Mutations in a nanobody directed at a DUF1330 protein

The target was a DUF1330 domain-containing protein from Actinomycetospora, with the sequence: MPYTHLDPRRLHAIDGVPTGEPVTMLNLVRFREQADYGPDSSHEPCSGRTAYLERYVPAFRAIAPTFGGASPVYLGDAHDLLVGPDDERWDLVALMRYPDLPSLQAFLDDERYLREAAPHRVAALADWRFQVTSAR

The starting nanobody, numbered consecutively along its chain, was: QVQLQESGGGLVQAGGSLRLSCKASGITFSDYFMTWYRQAPGKERELVALIFSESSTYTVDSVKGRFTISRDNVQNTVYLEMNNLKPEDTAVYYCNAWGRRSPDDYWGQGTQVTVSS

Folding the sequences together gives this model.
Amino acid sequence: MPYTHLDPRRLHAIDGVPTGEPVTMLNLVRFREQADYGPDSSHEPCSGRTAYLERYVPAFRAIAPTFGGASPVYLGDAHDLLVGPDDERWDLVALMRYPDLPSLQAFLDDERYLREAAPHRVAALADWRFQVTSAR
Amino acid sequence: QVQLQESGGGLVQAGGSLRLSCKASGITFSDYFMTWYRQAPGKERELVALIFSESSTYTVDSVKGRFTISRDNVQNTVYLEMNNLKPEDTAVYYCNAWGRRSPDDYWGQGTQVTVSS
């Protein structure tokens, strides 16, 4: 699924973010009914929501401090989408603040993140938006 | 000095109830996202419950319908109400505070819950 993987080329081509200032990442996520680890997975079957909240988030939180950490500015259940395509829906909204762009890039490039966290996110999500923002 | 102090653990028979409390000091409590985790011997630490707001919470499937998380911003305390306890719930339970304004990630010392059959 093209919207559940982070393209490293996009991660390293981010432009327009002020130097030395925090970056807040908007996450819109929709969970799979069943997490999809592929046919040869050793992970116990679970819902996408379980894979995300019980496997991805803890792995994310274990690794993030090495890169200056992340702050959950906002975490909320997503409800009705009042303006958008008729069949678009989301389950969770998260605004996650990082110390600066290099810290975010280093975290998301980290071998441990890619090995231990990212597979759970990919397995958990049916769809994802990951928008870079900075404070005005 | 930041402190998260858990209380309310102990030994209880299967089917019993416990209420865990975690009192926070040295932080502006409303600026922190509060979560309960647990760790059984020989296992990795796992999520139990988290609270998005006083009216929006998540509990993991294994405890859904049995455990309830709540918070009191006046008393600077987060609670975990645990009902119909099972031996599988035996673990050290940890309170966690994760900063909304800073990347602070504070943990309590943990409180032991032991459920006997």

All structures and changes in binding described here were computed, and none was measured.

The first variant carried Y58M, and its predicted affinity was far lower than that of the starting design, which remained the parent, the best design so far. Tyr58, in the binder's CDR2, had rested against Arg49 and Leu53 of a target helix and hydrogen-bonded to Glu54 of the same helix. Methionine offers neither a flat ring nor a hydroxyl, and losing these may explain why the variant could not be reliably placed on the target.

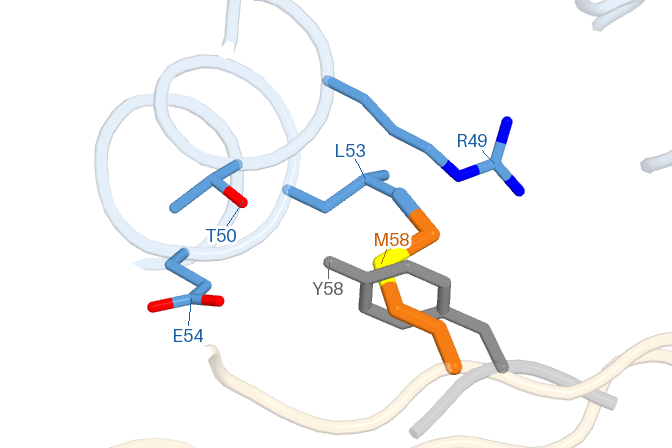
Y58M beside target Arg49, Leu53 and Glu54, with the old side chain in gray, the new one in orange and target residues in blue. Here and below, any dashes link polar atoms that lie close in one sampled model; some don't hold up in repeat predictions, and the text doesn't count them.

With T35V+Y58L+D105N, predicted affinity fell steeply, and no dependable complex emerged. The binder's Thr35, in CDR1, had made no lasting contact, but Asp105, in CDR3, had formed a salt bridge with the target's Arg61. Asparagine removed the charge for that pairing, while leucine removed the ring and hydroxyl at position 58. Either loss could have mattered.

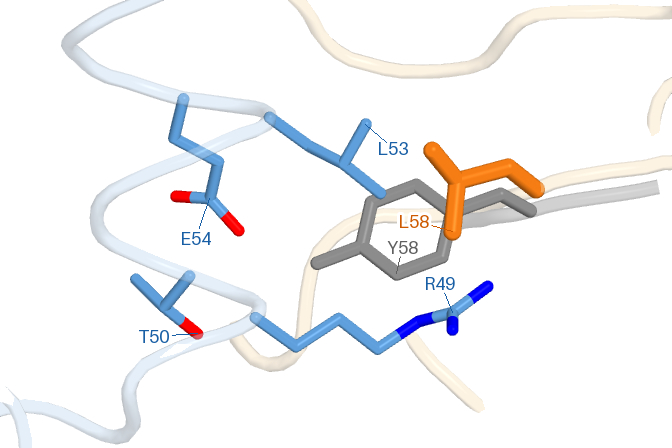
Y58L near target Arg49, Leu53 and Glu54, with the variant overlaid on the parent's pose.

Y58G+P103M also gave a much lower predicted affinity. Pro103, in the binder's CDR3, had lain against Gly69 and Ala70 of a target loop. The variant exchanged this rigid residue for a flexible one and stripped position 58 of its side chain. Its binding mode was uncertain, and the two effects could not be separated.

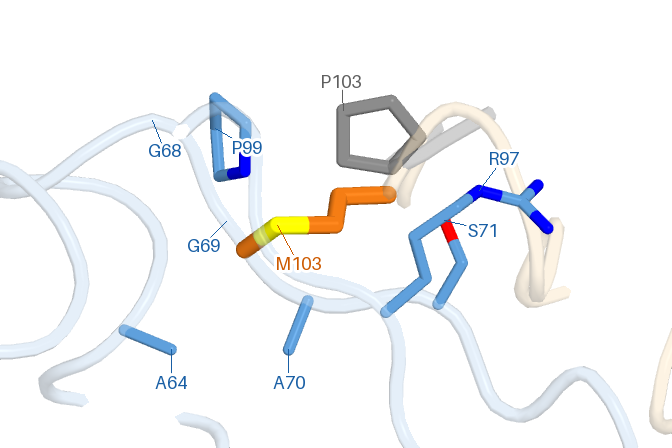
P103M near target Gly69, Ala70 and Ser71, with the variant superimposed on the parent's pose.

P103L alone was enough to lower predicted affinity sharply. The proline's fit against the target's Gly69 and Ala70 gave way to an ill-defined complex. Leucine is hydrophobic too, so hydrophobicity was evidently insufficient here; its branched shape may have suited the loop poorly.

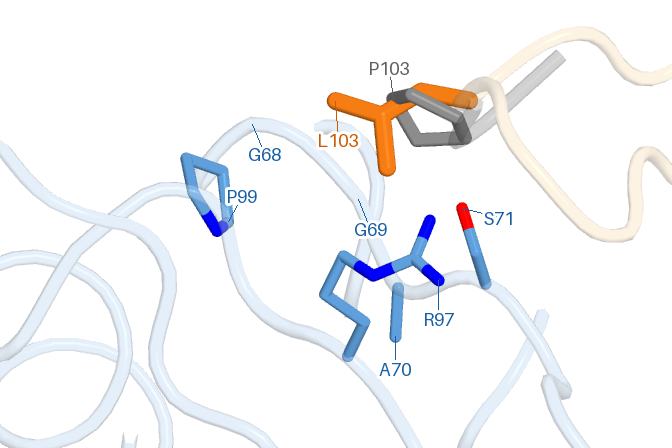
P103L beside target Gly69, Ala70 and Ser71.

For Y58D, predicted affinity was far below the parent's, and the model found no convincing placement. Aspartate might seem a partner for the target's Arg49, but it is short, covers little of Leu53 and would bring a negative charge toward the target's Glu54. The neutral tyrosine probably served this mixed patch better.

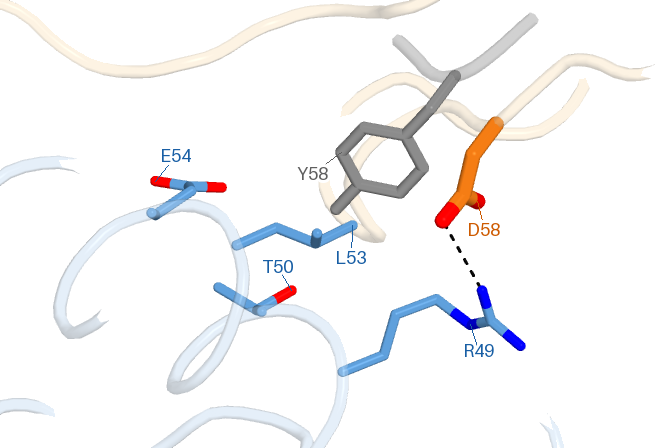
Y58D beside target Arg49, Leu53 and Glu54.

The combination S56K+R101L+P103S produced a large fall in predicted affinity. In the parent, the binder's Ser56 in CDR2 had hydrogen-bonded to the target's Asp77, and the backbone of Arg101 in CDR3 to the target's Arg97. Lysine could in principle pair with Asp77, but no trustworthy structure was obtained to show it. With Pro103 also gone, the cause remained open.

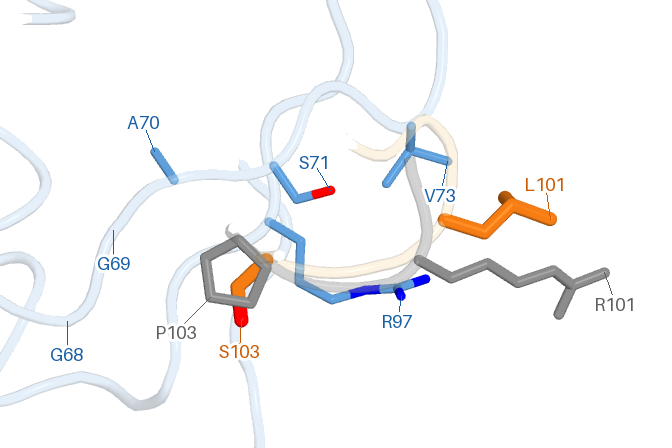
P103S and R101L near target Gly69, Ala70, Ser71 and Arg97.

Predicted affinity was much lower for Y58M+S102T+D105N, whose position on the target was unresolved. The binder's Ser102, in CDR3, had used its backbone to hydrogen-bond to the target's Ser71, which threonine could in principle also do. Y58M had already been damaging alone, so the result showed only that these companions did not rescue it.

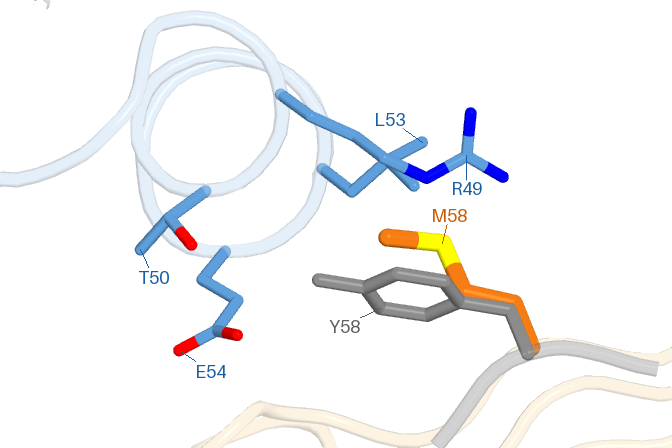
Y58M near target Arg49, Leu53 and Glu54, with the variant overlaid on the parent's pose.

W98Y+G99T sent predicted affinity far down. Trp98, in the binder's CDR3, had nestled among the target's Phe60, Arg61, Pro72 and Met96 and hydrogen-bonded to the backbone of Ala70. Next to it, the backbone of Gly99 had bonded to the target's Ser71. Tyrosine cannot reproduce the breadth of an indole or the position of its NH, and threonine restricts a backbone that glycine leaves free. Either might account for the lack of a well-defined complex.

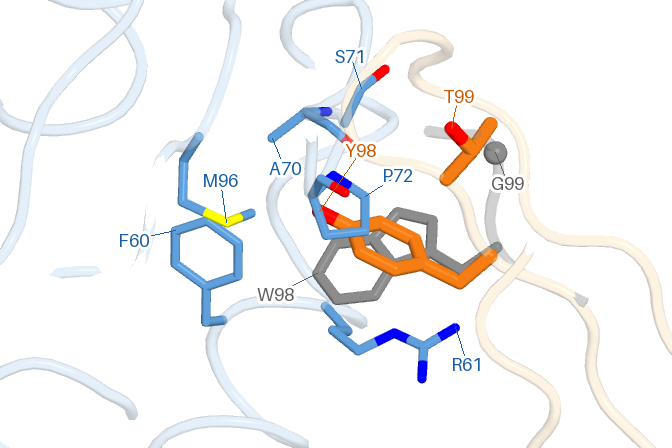
W98Y and G99T among target Phe60, Arg61, Ser71, Pro72 and Met96, with the variant superimposed on the parent's pose.

The single mutation T35G lowered predicted affinity, though less drastically. Neither threonine nor glycine at this position made sustained contact with the target, yet the binder's Phe52, in CDR2, lost its contact with the target's Leu92. The effect was probably indirect, with the side chain at position 35 supporting neighbors that did reach the target.

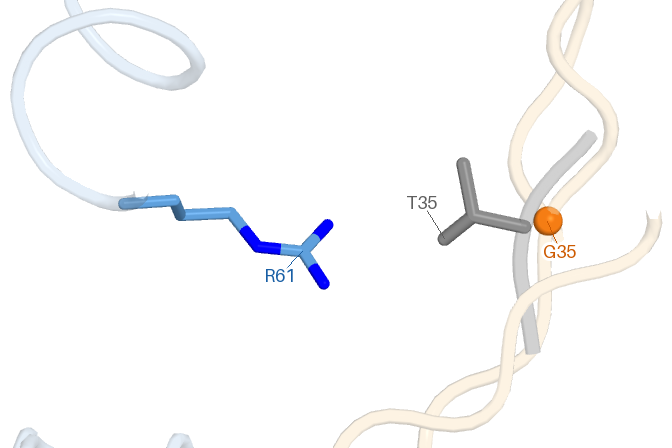
T35G near target Arg61.

With N96Q, predicted affinity fell a long way and the binding mode became uncertain. The binder's Asn96, in CDR3, had hydrogen-bonded to the target's Arg61, as had Tyr37 of the framework, alongside the Asp105 salt bridge. Glutamine keeps the amide but extends it by a methylene group, which suggests that this polar cluster depended on exact reach.

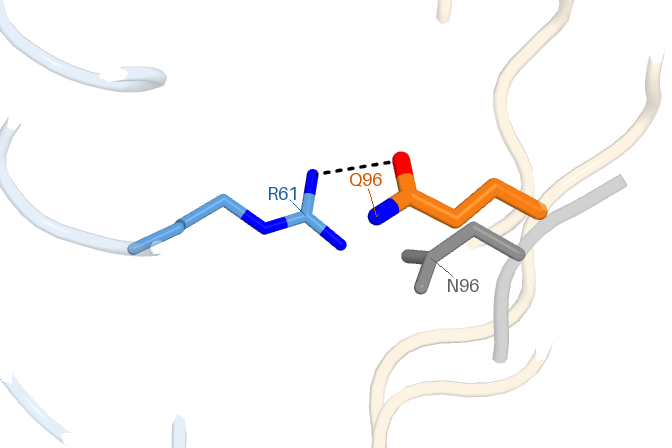
N96Q beside target Arg61.

W98F+R100Y+D105Y likewise had a far lower predicted affinity, with no reliable docking. Phenylalanine could not provide the binder's Trp98 hydrogen bond to the target's Ala70, and tyrosine at position 105 could not form a salt bridge with Arg61. The binder's Arg100, in CDR3, had leaned on the target's Pro72 and bonded through its backbone to Arg97. No mutation could be singled out, and the starting design was still the parent.

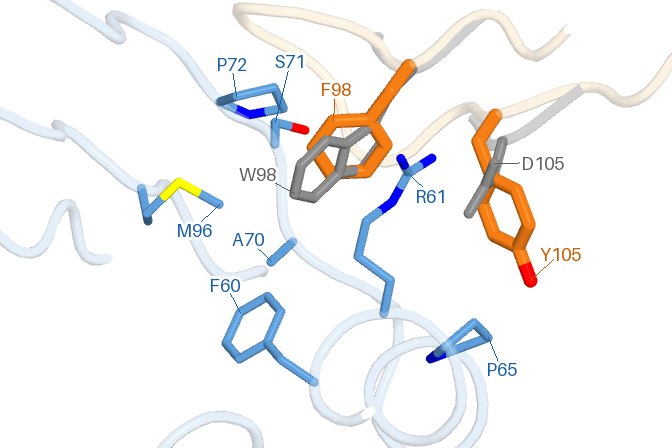
W98F and D105Y near target Phe60, Arg61, Ala70 and Pro72, with the variant overlaid on the parent's pose.

For F33L+T35I+R100I, predicted affinity rose, and this variant became the parent. In CDR1, Leu33 kept the phenylalanine's contact with the target's Pro72 but not with Leu75, and Ile35 just grazed Arg61. The binder's Ile100 lay against the target's Val73 instead of Pro72 and preserved the backbone bond to Arg97.

Elsewhere, the binder's Phe52 moved from the target's Leu75 and Leu92 to Val73 and Tyr74. Its Ser56 lost the bond to Asp77, and its Glu46 came near the similarly charged Glu54 of the target. Removing Arg100 may have eased repulsion near the target's Arg97, but the contacts were mixed and the gain belonged to the mutations as a set.

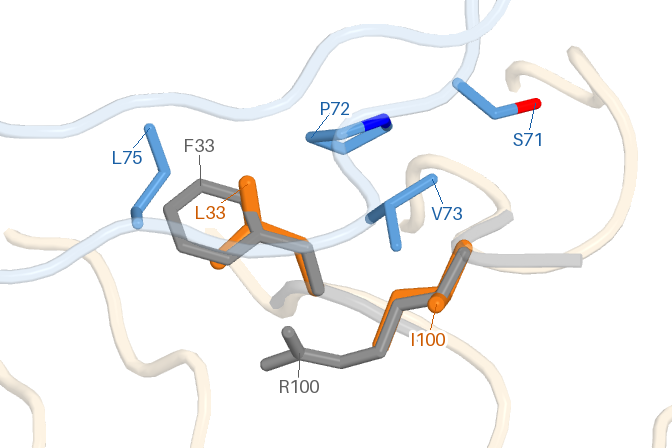
R100I and F33L beside target Pro72, Val73 and Leu75.

P103Y raised predicted affinity further and was carried forward. The tyrosine kept the proline's contacts with the target's Gly69 and Ala70, extended over Ser71, Tyr98 and Pro99, and hydrogen-bonded to the backbone of Tyr98. The binder's Ile100 also gained a backbone bond to Ser71, and Phe52 returned to Leu75. A flat ring with a polar tip apparently suited this backbone-rich surface in a way that leucine, tested in the earlier parent, had not.

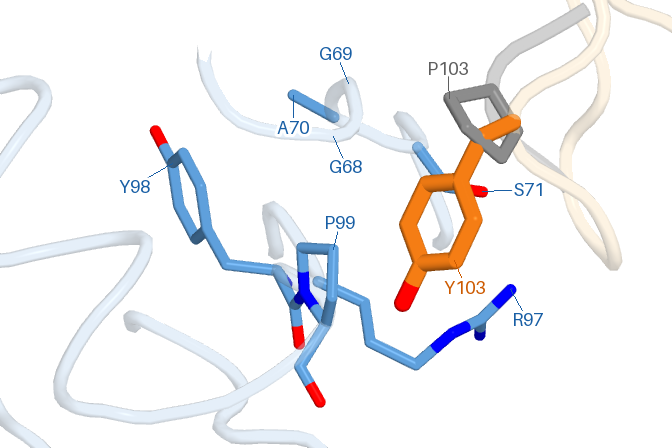
P103Y beside target Gly69, Ala70, Ser71, Tyr98 and Pro99.

I100W brought a large drop in predicted affinity. The tryptophan retained the backbone bonds to the target's Ser71 and Arg97 and added contact with Pro72 and Val73, while the binder's Tyr103 gained packing and a hydrogen bond with Arg97. These contacts did not explain the loss. The bulky indole may have strained the loop, a cost that extra contact would not reveal.

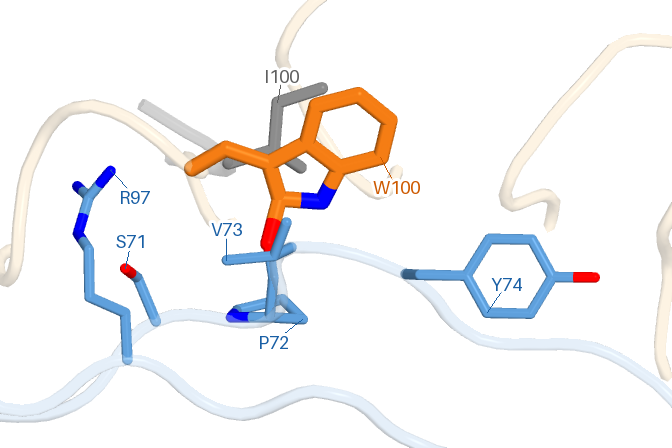
I100W beside target Ser71, Pro72, Val73 and Arg97.

With Y58F+W98F+Y103L, predicted affinity was much lower than the parent's, and the complex was poorly determined. Each mutation removed a side-chain hydrogen-bond donor from the binder. Trp98 and Tyr103 had bonded to the target backbone at Ala70 and Tyr98, respectively, and both were replaced by smaller residues. Phenylalanine kept the ring that had rested on the target's Arg49 and Leu53, but its own effect was not isolated.

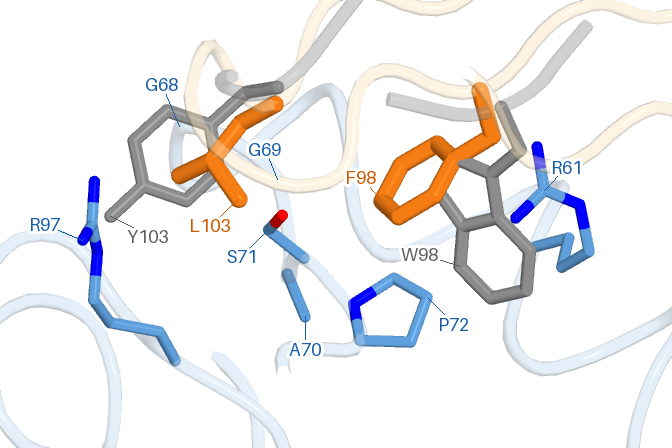
Y103L and W98F near target Arg61, Gly69, Ala70 and Pro72.

Predicted affinity fell heavily with L50H+F52Y+R101I, which had no settled position on the target. In the binder's CDR2, Leu50 had only brushed the target's Leu75, while Phe52 had covered Val73, Tyr74 and Leu75. The binder's Arg101 had been in slight contact with Ser71 and Arg97. Adding polar groups beside a largely nonpolar strand may have been costly, although the CDR3 change could also have contributed.

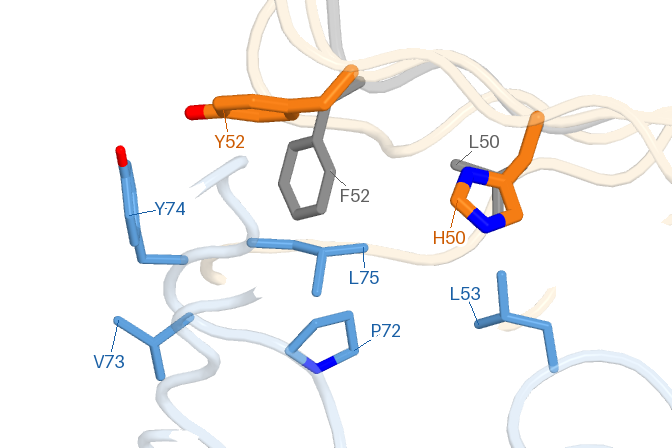
F52Y and L50H near target Val73, Tyr74 and Leu75.

I35F+S56R+S102D had a lower predicted affinity and was not kept. The binder's Phe35 pressed against the target's Arg61, which isoleucine had hardly reached. Arg56 kept the hydrogen bond that serine by then made to the target's Leu75 backbone and added a salt bridge with Asp77, while Asp102 kept the backbone bond to Ser71. The binder's Leu33 and Tyr58 also gained contact with the target's Leu75 and Glu54, respectively. Against these gains, the binder's Asp61 approached that same glutamate, a possible repulsion, but the contacts gave no clear account of the decline.

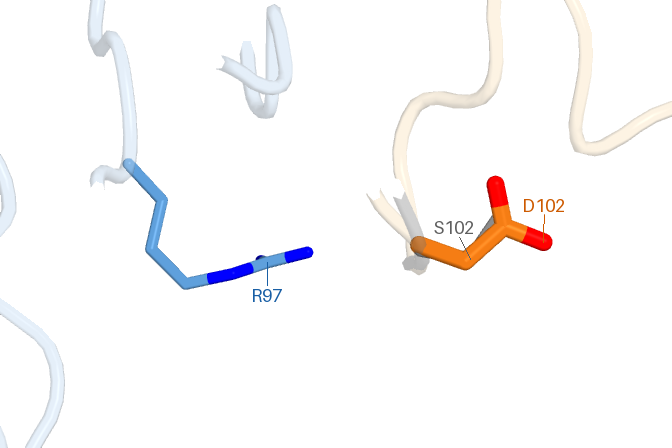
S102D near target Arg97.

F52G+I100G gave a higher predicted affinity, and both mutations were retained. The binder's Gly52 gave up the phenylalanine's contacts with the target's Val73, Tyr74 and Leu75, whereas Gly100 kept the backbone bonds to Ser71 and Arg97. The binder's Glu54 now met the target's Tyr74, Tyr58 lay against the target's Glu54, and Trp98 reached Val57, although Ser102 lost its bond to Ser71. Removing bulk may have let the loops settle more closely, consistent with the penalty for tryptophan at position 100, but neither glycine was tested alone.

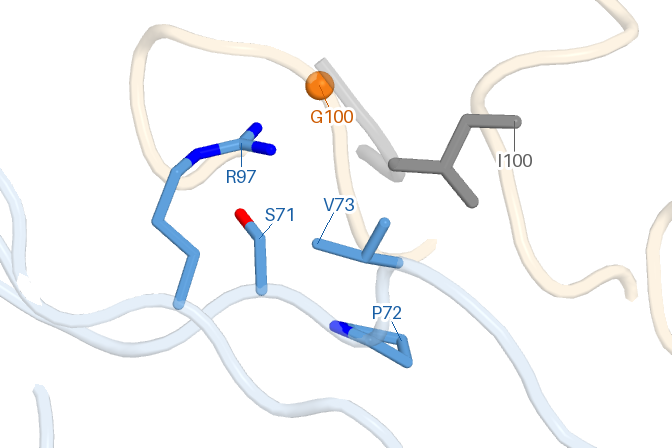
I100G beside target Ser71, Pro72, Val73 and Arg97.

This variant was the best overall, with a confidently modelled interface and a predicted affinity far higher than the starting design's. It differed from the start by F33L+T35I+F52G+R100G+P103Y, and its sequence was: QVQLQESGGGLVQAGGSLRLSCKASGITFSDYLMIWYRQAPGKERELVALIGSESSTYTVDSVKGRFTISRDNVQNTVYLEMNNLKPEDTAVYYCNAWGGRSYDDYWGQGTQVTVSS

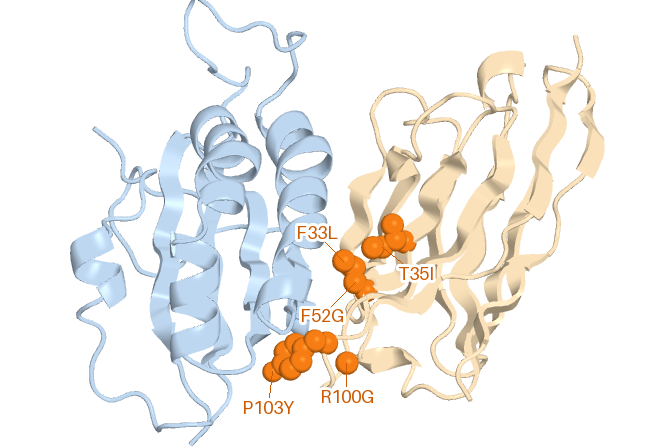
The final complex, with the target in pale blue, the binder in pale orange and the side chains that differ from the start as orange spheres.

For this target, the predictions favored a binder with well-placed aromatic side chains that could also donate hydrogen bonds. Tyr58 covered the target's Arg49, Leu53 and Glu54, Trp98 sat among Val57, Phe60, Arg61, Pro72 and Met96, and Tyr103 spanned Gly69 to Ser71 and Arg97 to Pro99. The target's Arg61 was met by a polar cluster of the binder's Tyr37, Asn96 and Asp105, with the shorter amide preferred at position 96. The target's Ser71 and Arg97 were engaged by the CDR3 backbone, where glycines at 99 and 100 sufficed. The best design also paired aliphatic residues at 33 and 35 with glycine at 52.

The predictions disfavored methionine or aspartate at binder position 58, leucine at 103, glutamine at 96, tryptophan at 100 and glycine at 35. Every variant that replaced Trp98 or Asp105 also fared badly, though always with other mutations present. Added bulk or a new salt bridge did not by itself signal higher predicted affinity.